# A minibinder on the sheet edge of aspartate kinase

The surface we are covering has an exposed strand edge in the middle, a helix on one side and the face of a β-sheet on the other. It belongs to aspartate kinase from Calditrichota, and the sequence may represent just one domain of the enzyme.

Here is the target: MIKIGGLVDQTNLTMYAITSLKDRPGAAAEVLNLFAREHINLEYITEGCCQQNYASLVFCVNSEFSQKVDTIIRENIEEHANHIRKREYVCILGIYGPHFREKPAIAAHFCSVLGRAGINILGLSSSISTISAIIDIREREKALNALMQVFKLP

And here is our 65-residue starting binder: GSKAIELEVPSDDDDDDDIDKAFEKREELLKENGVKSEDDVESFSAVFLEEDGKRVFILFILLKN

Predicted starting complex, target first:
């Protein structure tokens, strides 16, 4: 078993993907500022810019904010983005530890554990100390059981 | 920030192939951008979406300064 420092386990989430935001540099930051002004806390934020001044932004919010997020998107973002997608009833499961020295290998192993359990991964994030996945909430118990057979808590 | 690259994956019904393809493309992008050490990669994300019956993924790579 592989030792880890702990788990990431966040429920009651709605996932949004806003892709091909266009017009100007900094478009993703402007979107994030809209949510900040409305005091909406974002979970699992991934953003990046492409070479043609397009931006992509993927994030989760607690579902209690989903109607407010929908309104902000409709009023401020839809005219500037090619694709906007929403997925309700998701959760985030992940592992963290101070010594993920071979991050790609651990991330691949994490994905393999979930894949062998038949769990569809909607998003994957790997950083220096954390690997997490967005999954359907209905698969959370199965995913957690599969992870705990391979990764050992302190 | 991060460098985001949107890719349409020509994929069948096997979700394991999507994850493998994402890691393969990650290695290609690191090589194309002259990255020689995993220590130069601060974070990596892959998001898997479905559009019109097609599976698509987006890779986000953040390199250290």
């Amino acid at each position: 078993m592989i030792k880890i420092g702990g788990l990431v386990d966040q429920t009651n989430l709605t996932m949004y993907a806003i892709t091909s935001l266009k017009d100007r540099p900094g478009a993703a930051a402007e979107v994030l500022n809209l949510f900040a002004r409305e005091h909406i806390n974002l979970e699992y934020i991934t953003e990046g810019c492409c070479q043609q001044n397009y931006a992509s932004l993927v994030f989760c919010v607690n579902s209690e904010f989903s109607q407010k997020v929908d309104t902000i998107i409709r009023e401020n973002i839809e005219e500037h983005a090619n694709h906007i997608r929403k997925r309700e009833y998701v959760c985030i499961l992940g592992i963290y530890g101070p010594h993920f020295r071979e991050k790609p290998a651990i991330a691949a192993h994490f994905c393999s554990v979930l894949g062998r359990a038949g769990i569809n991964i909607l998003g994957l994030s790997s950083s220096i100390s954390t690997i997490s996945a967005i999954i359907d909430i209905r698969e959370r118990e199965k995913a957690l059981n599969a992870l705990m057979q391979v990764f050992k808590l302190p | 920030g991060s460098k985001a690259i949107e890719l349409e994956v020509p994929s069948d019904d096997d979700d394991d192939d999507d994850i493998d393809k994402a890691f393969e493309k990650r290695e290609e992008l690191l090589k194309e951008n002259g990255v020689k050490s995993e220590d130069d990669v601060e974070s990596f994300s892959a998001v898997f979406l479905e559009e019109d019956g097609k599976r698509v993924f987006i890779l986000f790579i953040l390199l250290k300064n």

Nothing here has been measured: a model predicts every structure and every effect on binding.

At the start, the binder's strand 2 pairs with target residues L122 to S126 through backbone hydrogen bonds. Its helix lies against the target's helix, and its strands 1 and 3 reach over the sheet face. We build each variant on the best design so far, the working design, and compare the two.

## Across the sheet face

Variant V47L behaves, in the prediction, as a weaker binder. Position 47, on the binder's strand 2, rests on target V58 as either valine or leucine. Elsewhere, binder E6 loses its hydrogen bond to target S56, and binder V41 its backbone bond to target K103. The longer side chain may nudge the binder out of place.

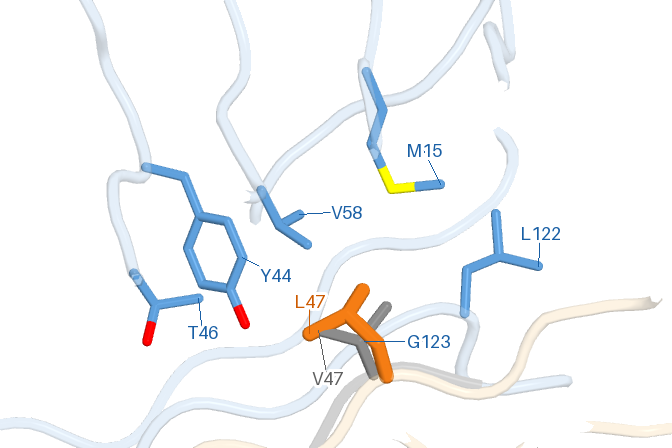
Binder mutation V47L near target Y44, T46 and V58, with the old side chain gray, the new one orange and target residues blue. Only one of the repeated predictions is pictured each time, with dashes for its possible hydrogen bonds; the text follows the consensus of the predictions, so the two can differ.

Carrying E51A/F60L, the modelled complex appears far less stable than the working design, and the binder cannot be placed reliably. Binder E51, on strand 2, had a hydrogen bond to target H83 and a salt bridge to R85. Binder F60, on strand 3, covered target T46, E47, G48, S56 and V58. Alanine has no charge and leucine no ring, but we cannot apportion the damage.

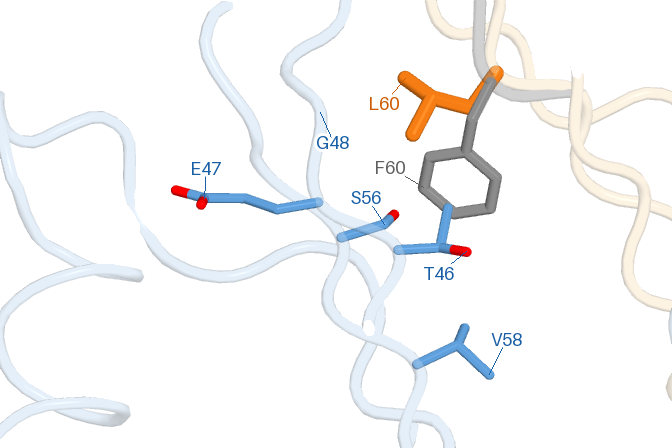
Binder mutation F60L beside target T46, E47, G48, S56 and V58.

The short version for S45N: better predicted binding. On the binder's strand 2, serine hydrogen-bonds to target T46 and S125. Asparagine keeps the bond to S125, trades the one to T46 for one to target Y44, and packs against both T46 and S125. Its longer amide, both donor and acceptor, seems well suited to this cluster of hydroxyl groups. We carry S45N forward.

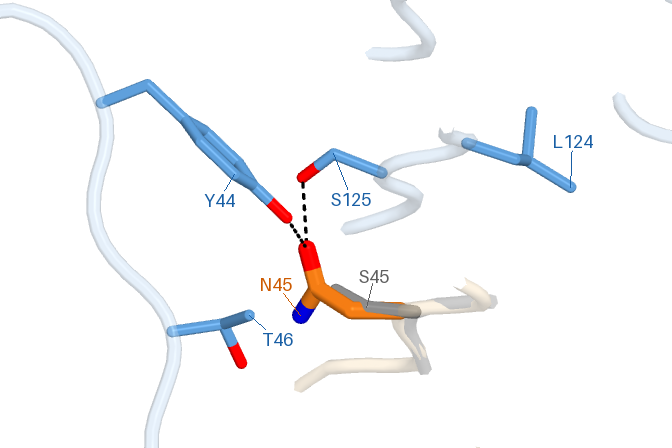
Binder mutation S45N among target Y44, T46, L124 and S125.

## The ends of strand 2 and the binder's helix

Predicted affinity for the E50N variant goes down sharply, and no dependable pose emerges. Binder E50, late in strand 2, hydrogen-bonds to target R85 through its backbone, which asparagine could also do, so the contact does not explain the result. Perhaps the negative charge matters, or asparagine's lower preference for strands.

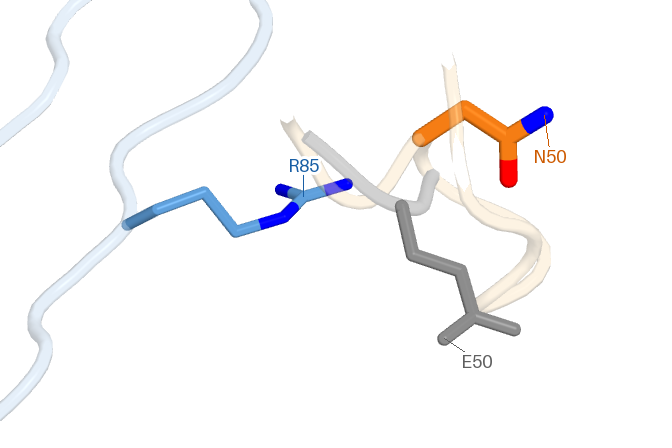
Binder mutation E50N near target R85, with the variant laid onto the earlier design's pose.

Variant E38R/D52L is modelled as a severely compromised binder, with no trustworthy placement on the target. In the loop before strand 2, binder E38 lay against target P104; in the loop after it, binder D52 only grazed target H83 and R85. Both acids sit near basic target residues, so reversing one charge and removing the other could be costly, though neither is tested alone.

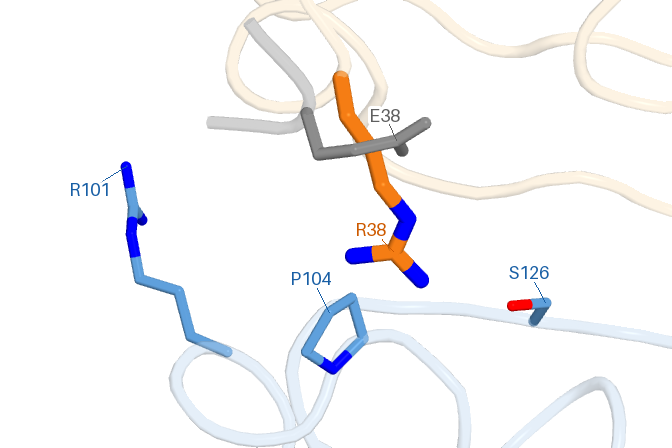
Binder mutation E38R near target R101, P104 and S126.

With I19V/E50N, the predicted complex looks much less stable, and its pose is again uncertain. I19, in the binder's helix, packed against target C111 and I121, and valine offers one carbon fewer. But E50N, on strand 2 beside target R85, has this effect by itself, so we learn little about valine.

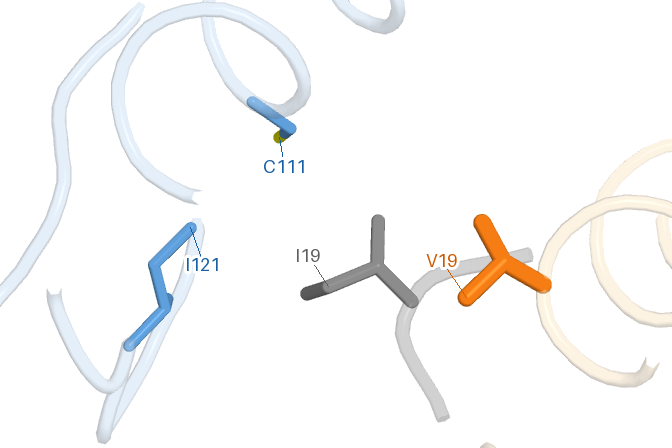
Binder mutation I19V near target C111 and I121, with the variant laid onto the earlier design's pose.

For L7E/D15N, the short version is that binding is expected to improve. Binder position 7, on strand 1, has no lasting target contact before or after. D15, in the helix, has none either, but asparagine there packs against target N120 and I121 and hydrogen-bonds to N120 and the I121 backbone. An amide can donate hydrogen bonds where a carboxylate cannot, which makes D15N the likelier contributor, although it is not isolated. A backbone bond between binder A4 and target C49 is lost. Both mutations join the working design.

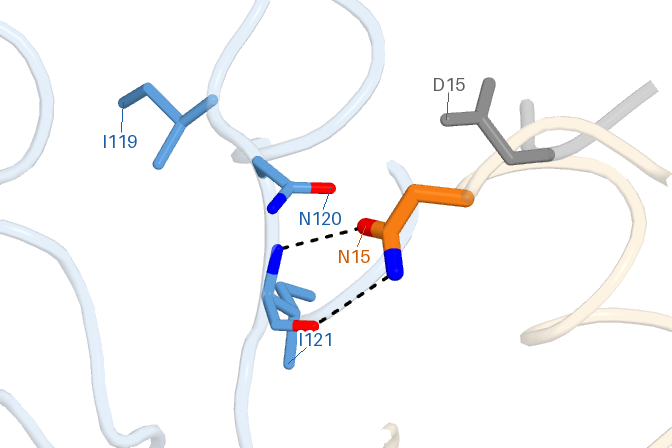
Binder mutation D15N beside target I119, N120 and I121, with the old binder laid onto the new pose.

## Along the target's helix

Predicted affinity drops for V41D. At this stage, binder loop position 41 holds no persistent target contact as either residue. Binder S2 and A4 gain backbone bonds to target C49, while binder F23 slips off target A108. The explanation is not local contact; possibly valine supports the shape of the binder's own loop.

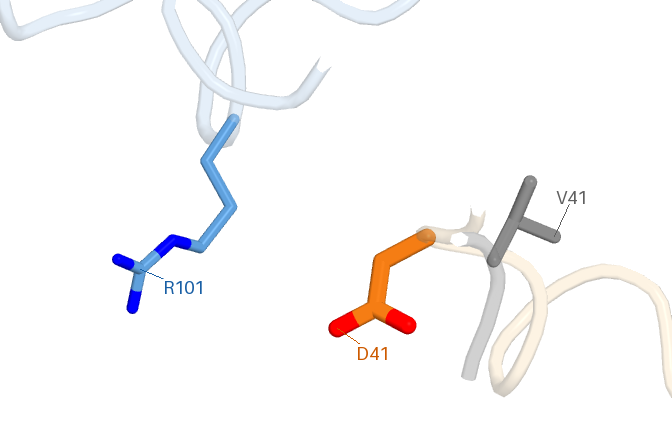
Binder mutation V41D near target R101.

Variant F44Q comes out as a much poorer binder in the model. Glutamine, on strand 2, preserves both the backbone pairing and the packing with target S126. What disappears is the contact between binder F23 and target L124. We might infer that the ring of binder F44 helps organize the hydrophobic packing there, a job that suits a polar side chain poorly.

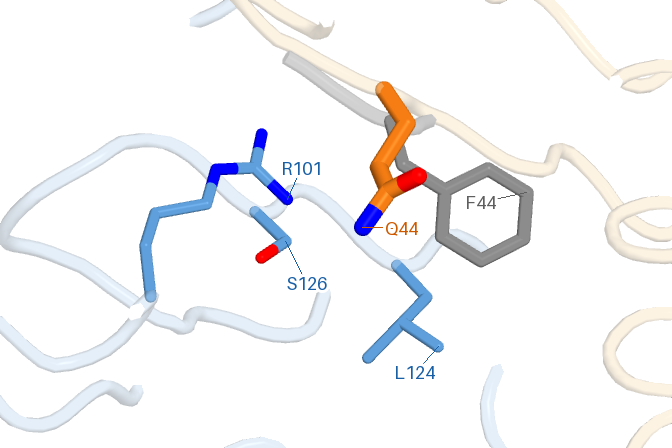
Binder mutation F44Q near target R101, L124 and S126.

Carrying D16Y, the complex is computed to be less stable than the working design. Aspartate, in the binder's helix, only brushes target G115, whereas tyrosine packs against it. Across the interface, binder F60 loses touch with target V58. So an added contact need not bring a predicted gain.

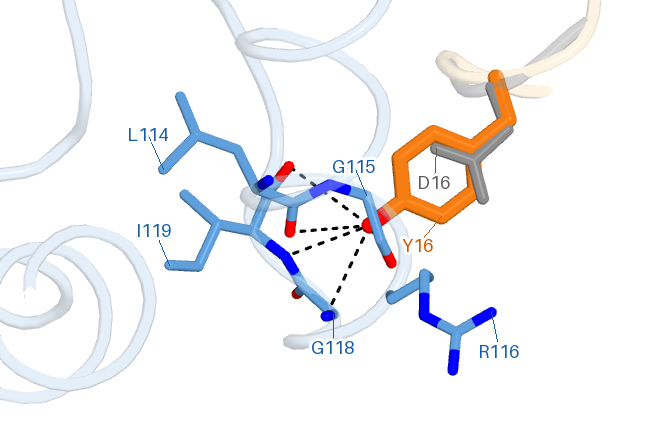
Binder mutation D16Y beside target L114, G115, R116 and I119.

## The sheet face and the helix rim

In short, E38T/V47F is predicted to bind far worse. Threonine gives up the binder loop's contact with target P104. Phenylalanine, on strand 2, reaches beyond target V58 to Y44, G123 and I134. Binder E6 gains a hydrogen bond to target T19 and a salt bridge to R85, but binder N15 loses its bonds to target N120 and I121. As with V47L, extra bulk may displace the binder, though E38T could share the blame.

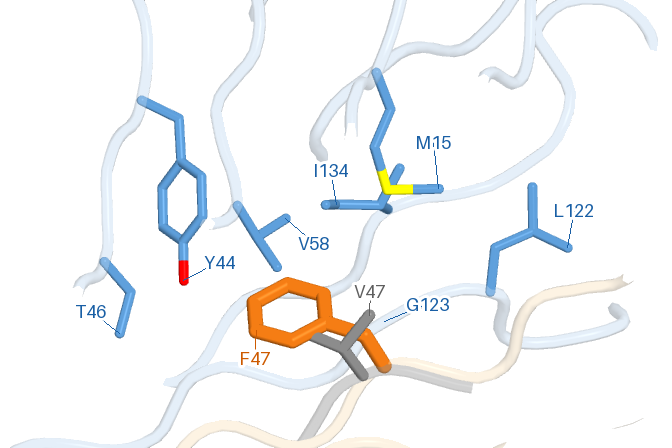
Binder mutation V47F among target Y44, V58, G123 and I134.

Computed affinity for the F60M variant goes down. Where phenylalanine on the binder's strand 3 covers the patch around target G48, methionine only skims target T46 and E47. Binder A46 and V47 pick up contacts with target Y44, and V47 also with T46, while binder N45 loses its bond to Y44. A glycine leaves the sheet face open, and a flat ring probably covers it better than a flexible chain.

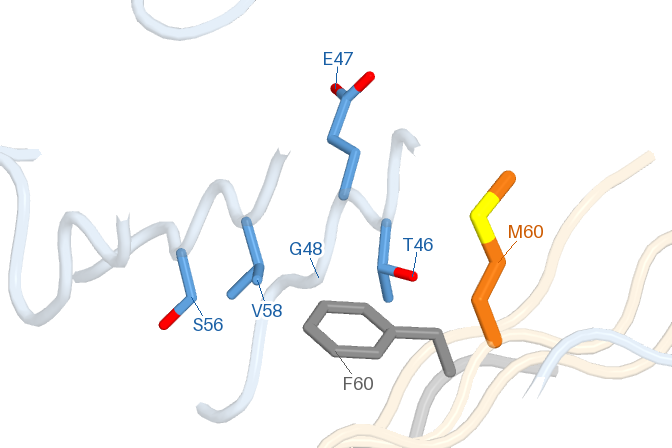
Binder mutation F60M beside target T46, E47, G48, S56 and V58.

Variant D16Q behaves in the model as roughly the equal of the working design, and we keep the aspartate. Glutamine in the binder's helix packs on target G115, while binder N15 loses its hydrogen bond to target N120, and binder F60 its contact with target V58. Tyrosine made the same G115 and V58 trade, so that trade alone cannot explain its poorer result. This spot may simply accept a flexible side chain more readily than a ring.

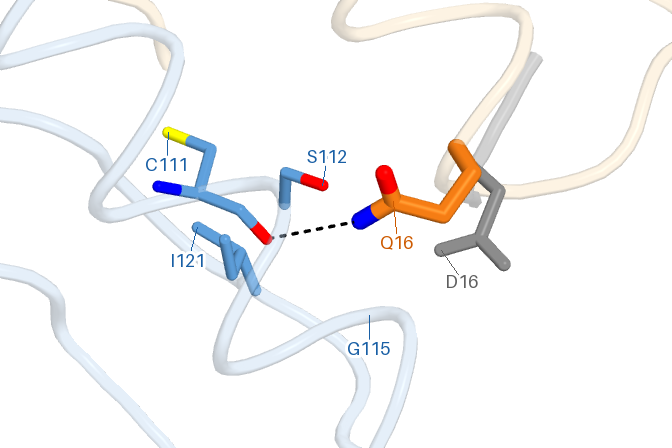
Binder mutation D16Q near target C111, S112, G115 and I121.

With N15H/F48M, the modelled complex appears considerably less stable. Histidine in the binder's helix still touches target N120, but makes none of asparagine's hydrogen bonds. Methionine on strand 2 stays paired with target L122, but lacks phenylalanine's packing on I121. Both mutations let go of target I121, and either could matter.

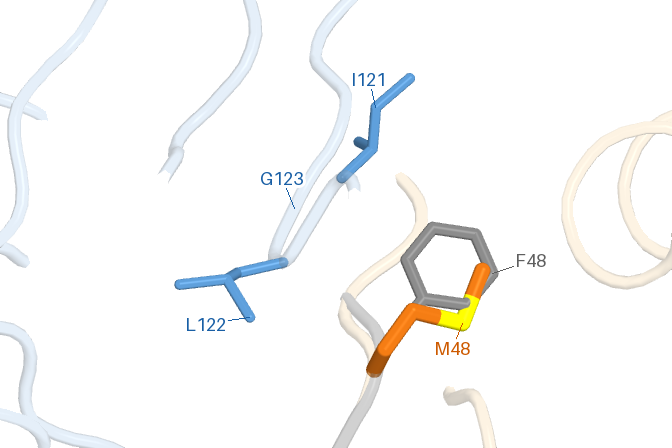
Binder mutation F48M beside target I121, L122 and G123.

The short version for E38R/F60L: much worse predicted binding. Arginine in the binder's loop leaves target P104 and just brushes R101, a like charge. Leucine on strand 3 keeps target T46 and E47 but no longer covers G48, S56 or V58. That shrinking footprint echoes F60M, though we cannot separate it from the charge reversal.

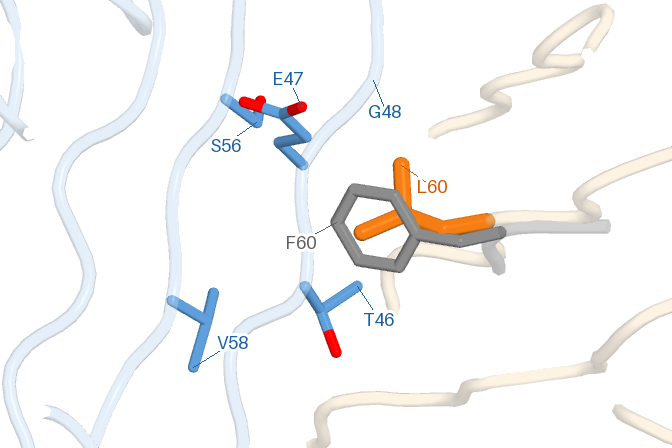
Binder mutation F60L beside target T46, E47, G48, S56 and V58.

## The strand edge and the loop leading into it

Predicted affinity goes up for D18A/E42L. Binder position 18, in the helix, makes no regular target contact as either residue. Position 42, on strand 2, only grazes target S126, S127 and I128, before and after. The visible gain is that binder V41 recovers its backbone bond to target K103. Direct contacts explain little here; alanine may steady an acid-rich helix, or leucine the start of the strand. We keep both mutations.

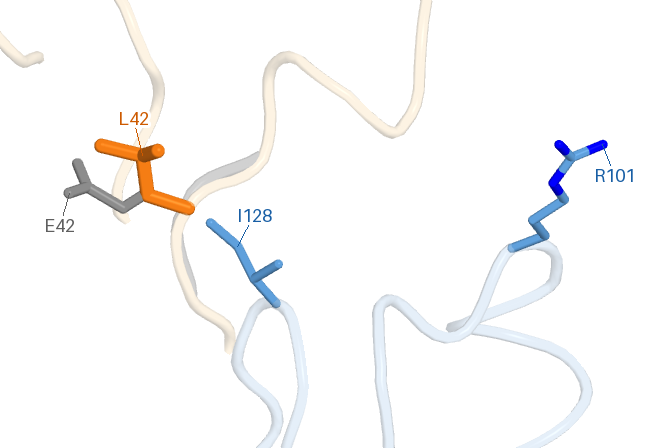
Binder mutation E42L near target R101 and I128.

Variant V41I/F44Q is predicted to be a weaker binder. Isoleucine in the binder's loop loses the backbone bond to target K103, and glutamine on strand 2 pairs with target S126 without packing on it. Binder S2 and A4 gain contacts along target E47 to C49, while binder E6 leaves target G48 and S56, and binder I19 leaves target C111. F44Q was unfavorable alone, so we cannot judge isoleucine separately.

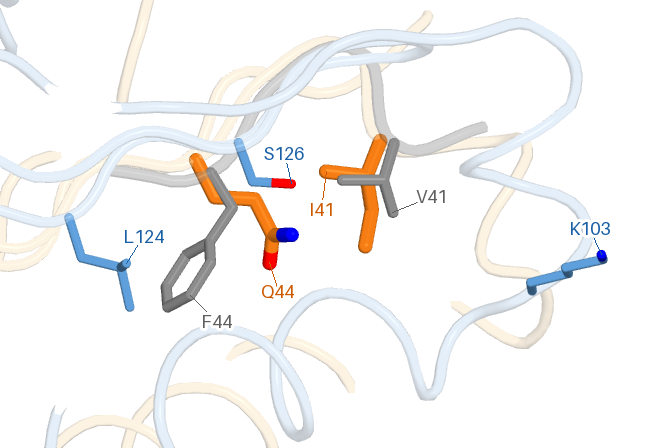
Binder mutations V41I and F44Q near target K103, L124 and S126.

Carrying F48W, the complex appears far less stable in the prediction. Tryptophan on the binder's strand 2 retains the backbone pairing with target L122 and the packing on I121, but its other packing moves from L122 to G123. Binder E50 gains a backbone bond to target R85, while binder N15 loses its hydrogen bonds to target N120 and I121. The larger ring plausibly crowds the place where the binder's helix meets the target.

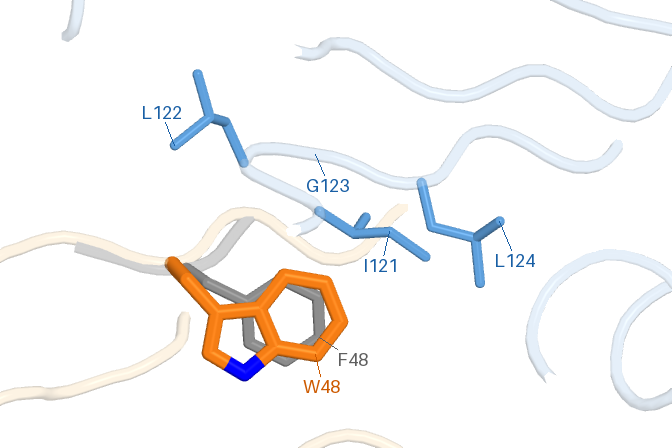
Binder mutation F48W beside target I121, L122, G123 and L124.

For V41Q, briefly, expected binding is much worse. Glutamine in the binder's loop loses the backbone bond to target K103 and merely grazes target I128. Binder A4 gains contacts with target G48 and C49, but binder E6 leaves target G48 and S56, and binder N45 loses its bond to target Y44. As with aspartate, a polar replacement may unsettle this loop and shift the binder.

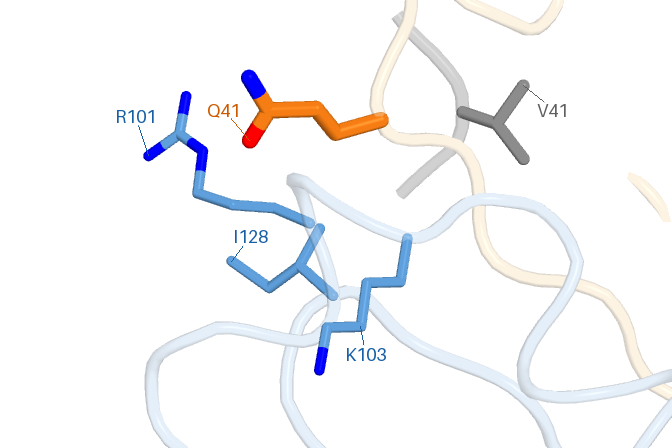
Binder mutation V41Q near target R101, K103 and I128.

## The whole interface

The best design overall carries L7E/D15N/D18A/E42L/S45N. It is predicted to bind far better than the starting design, and its interface is modelled with confidence.

Here is its sequence: GSKAIEEEVPSDDDNDDAIDKAFEKREELLKENGVKSEDDVLSFNAVFLEEDGKRVFILFILLKN

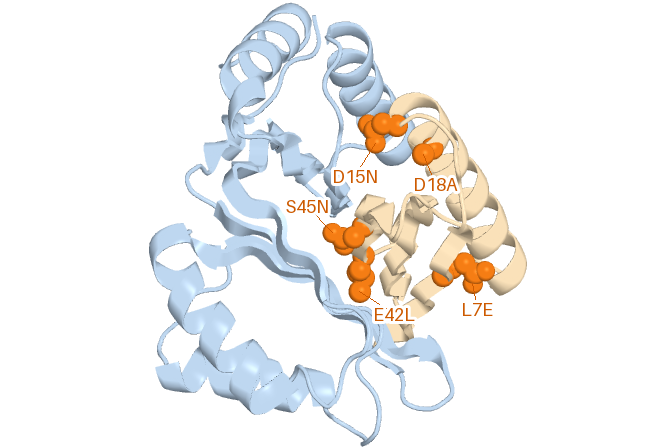
The final complex, with the target pale blue, the binder pale orange and side chains that differ from the start as orange spheres.

So what does this target want? The predictions favor a strand that pairs binder positions 44, 46 and 48 with target S126, L124 and L122. They favor phenylalanine at binder 44 and 48, a compact valine at 47 against target V58, and a flat ring at 60 over target G48. Binder I19 and F23 supply hydrophobic packing around target C111, although neither is tested alone.

Among polar contacts, the predictions favor asparagine at binder 45, reaching target Y44 and S125. With less certainty, because the evidence comes from paired mutations, they favor asparagine at 15 beside target N120 and I121, and glutamate at 38 and 51 near target P104 and R85. They also prefer to keep binder V41 and E50, whose observed contacts use only the backbone.

They disfavor extra bulk at binder 47 and 48, tyrosine at 16, polar replacements at 41 and 44, asparagine at 50, and losing the ring at 60. Above all, they favor side chains that fit locally while leaving the rest of the interface in place.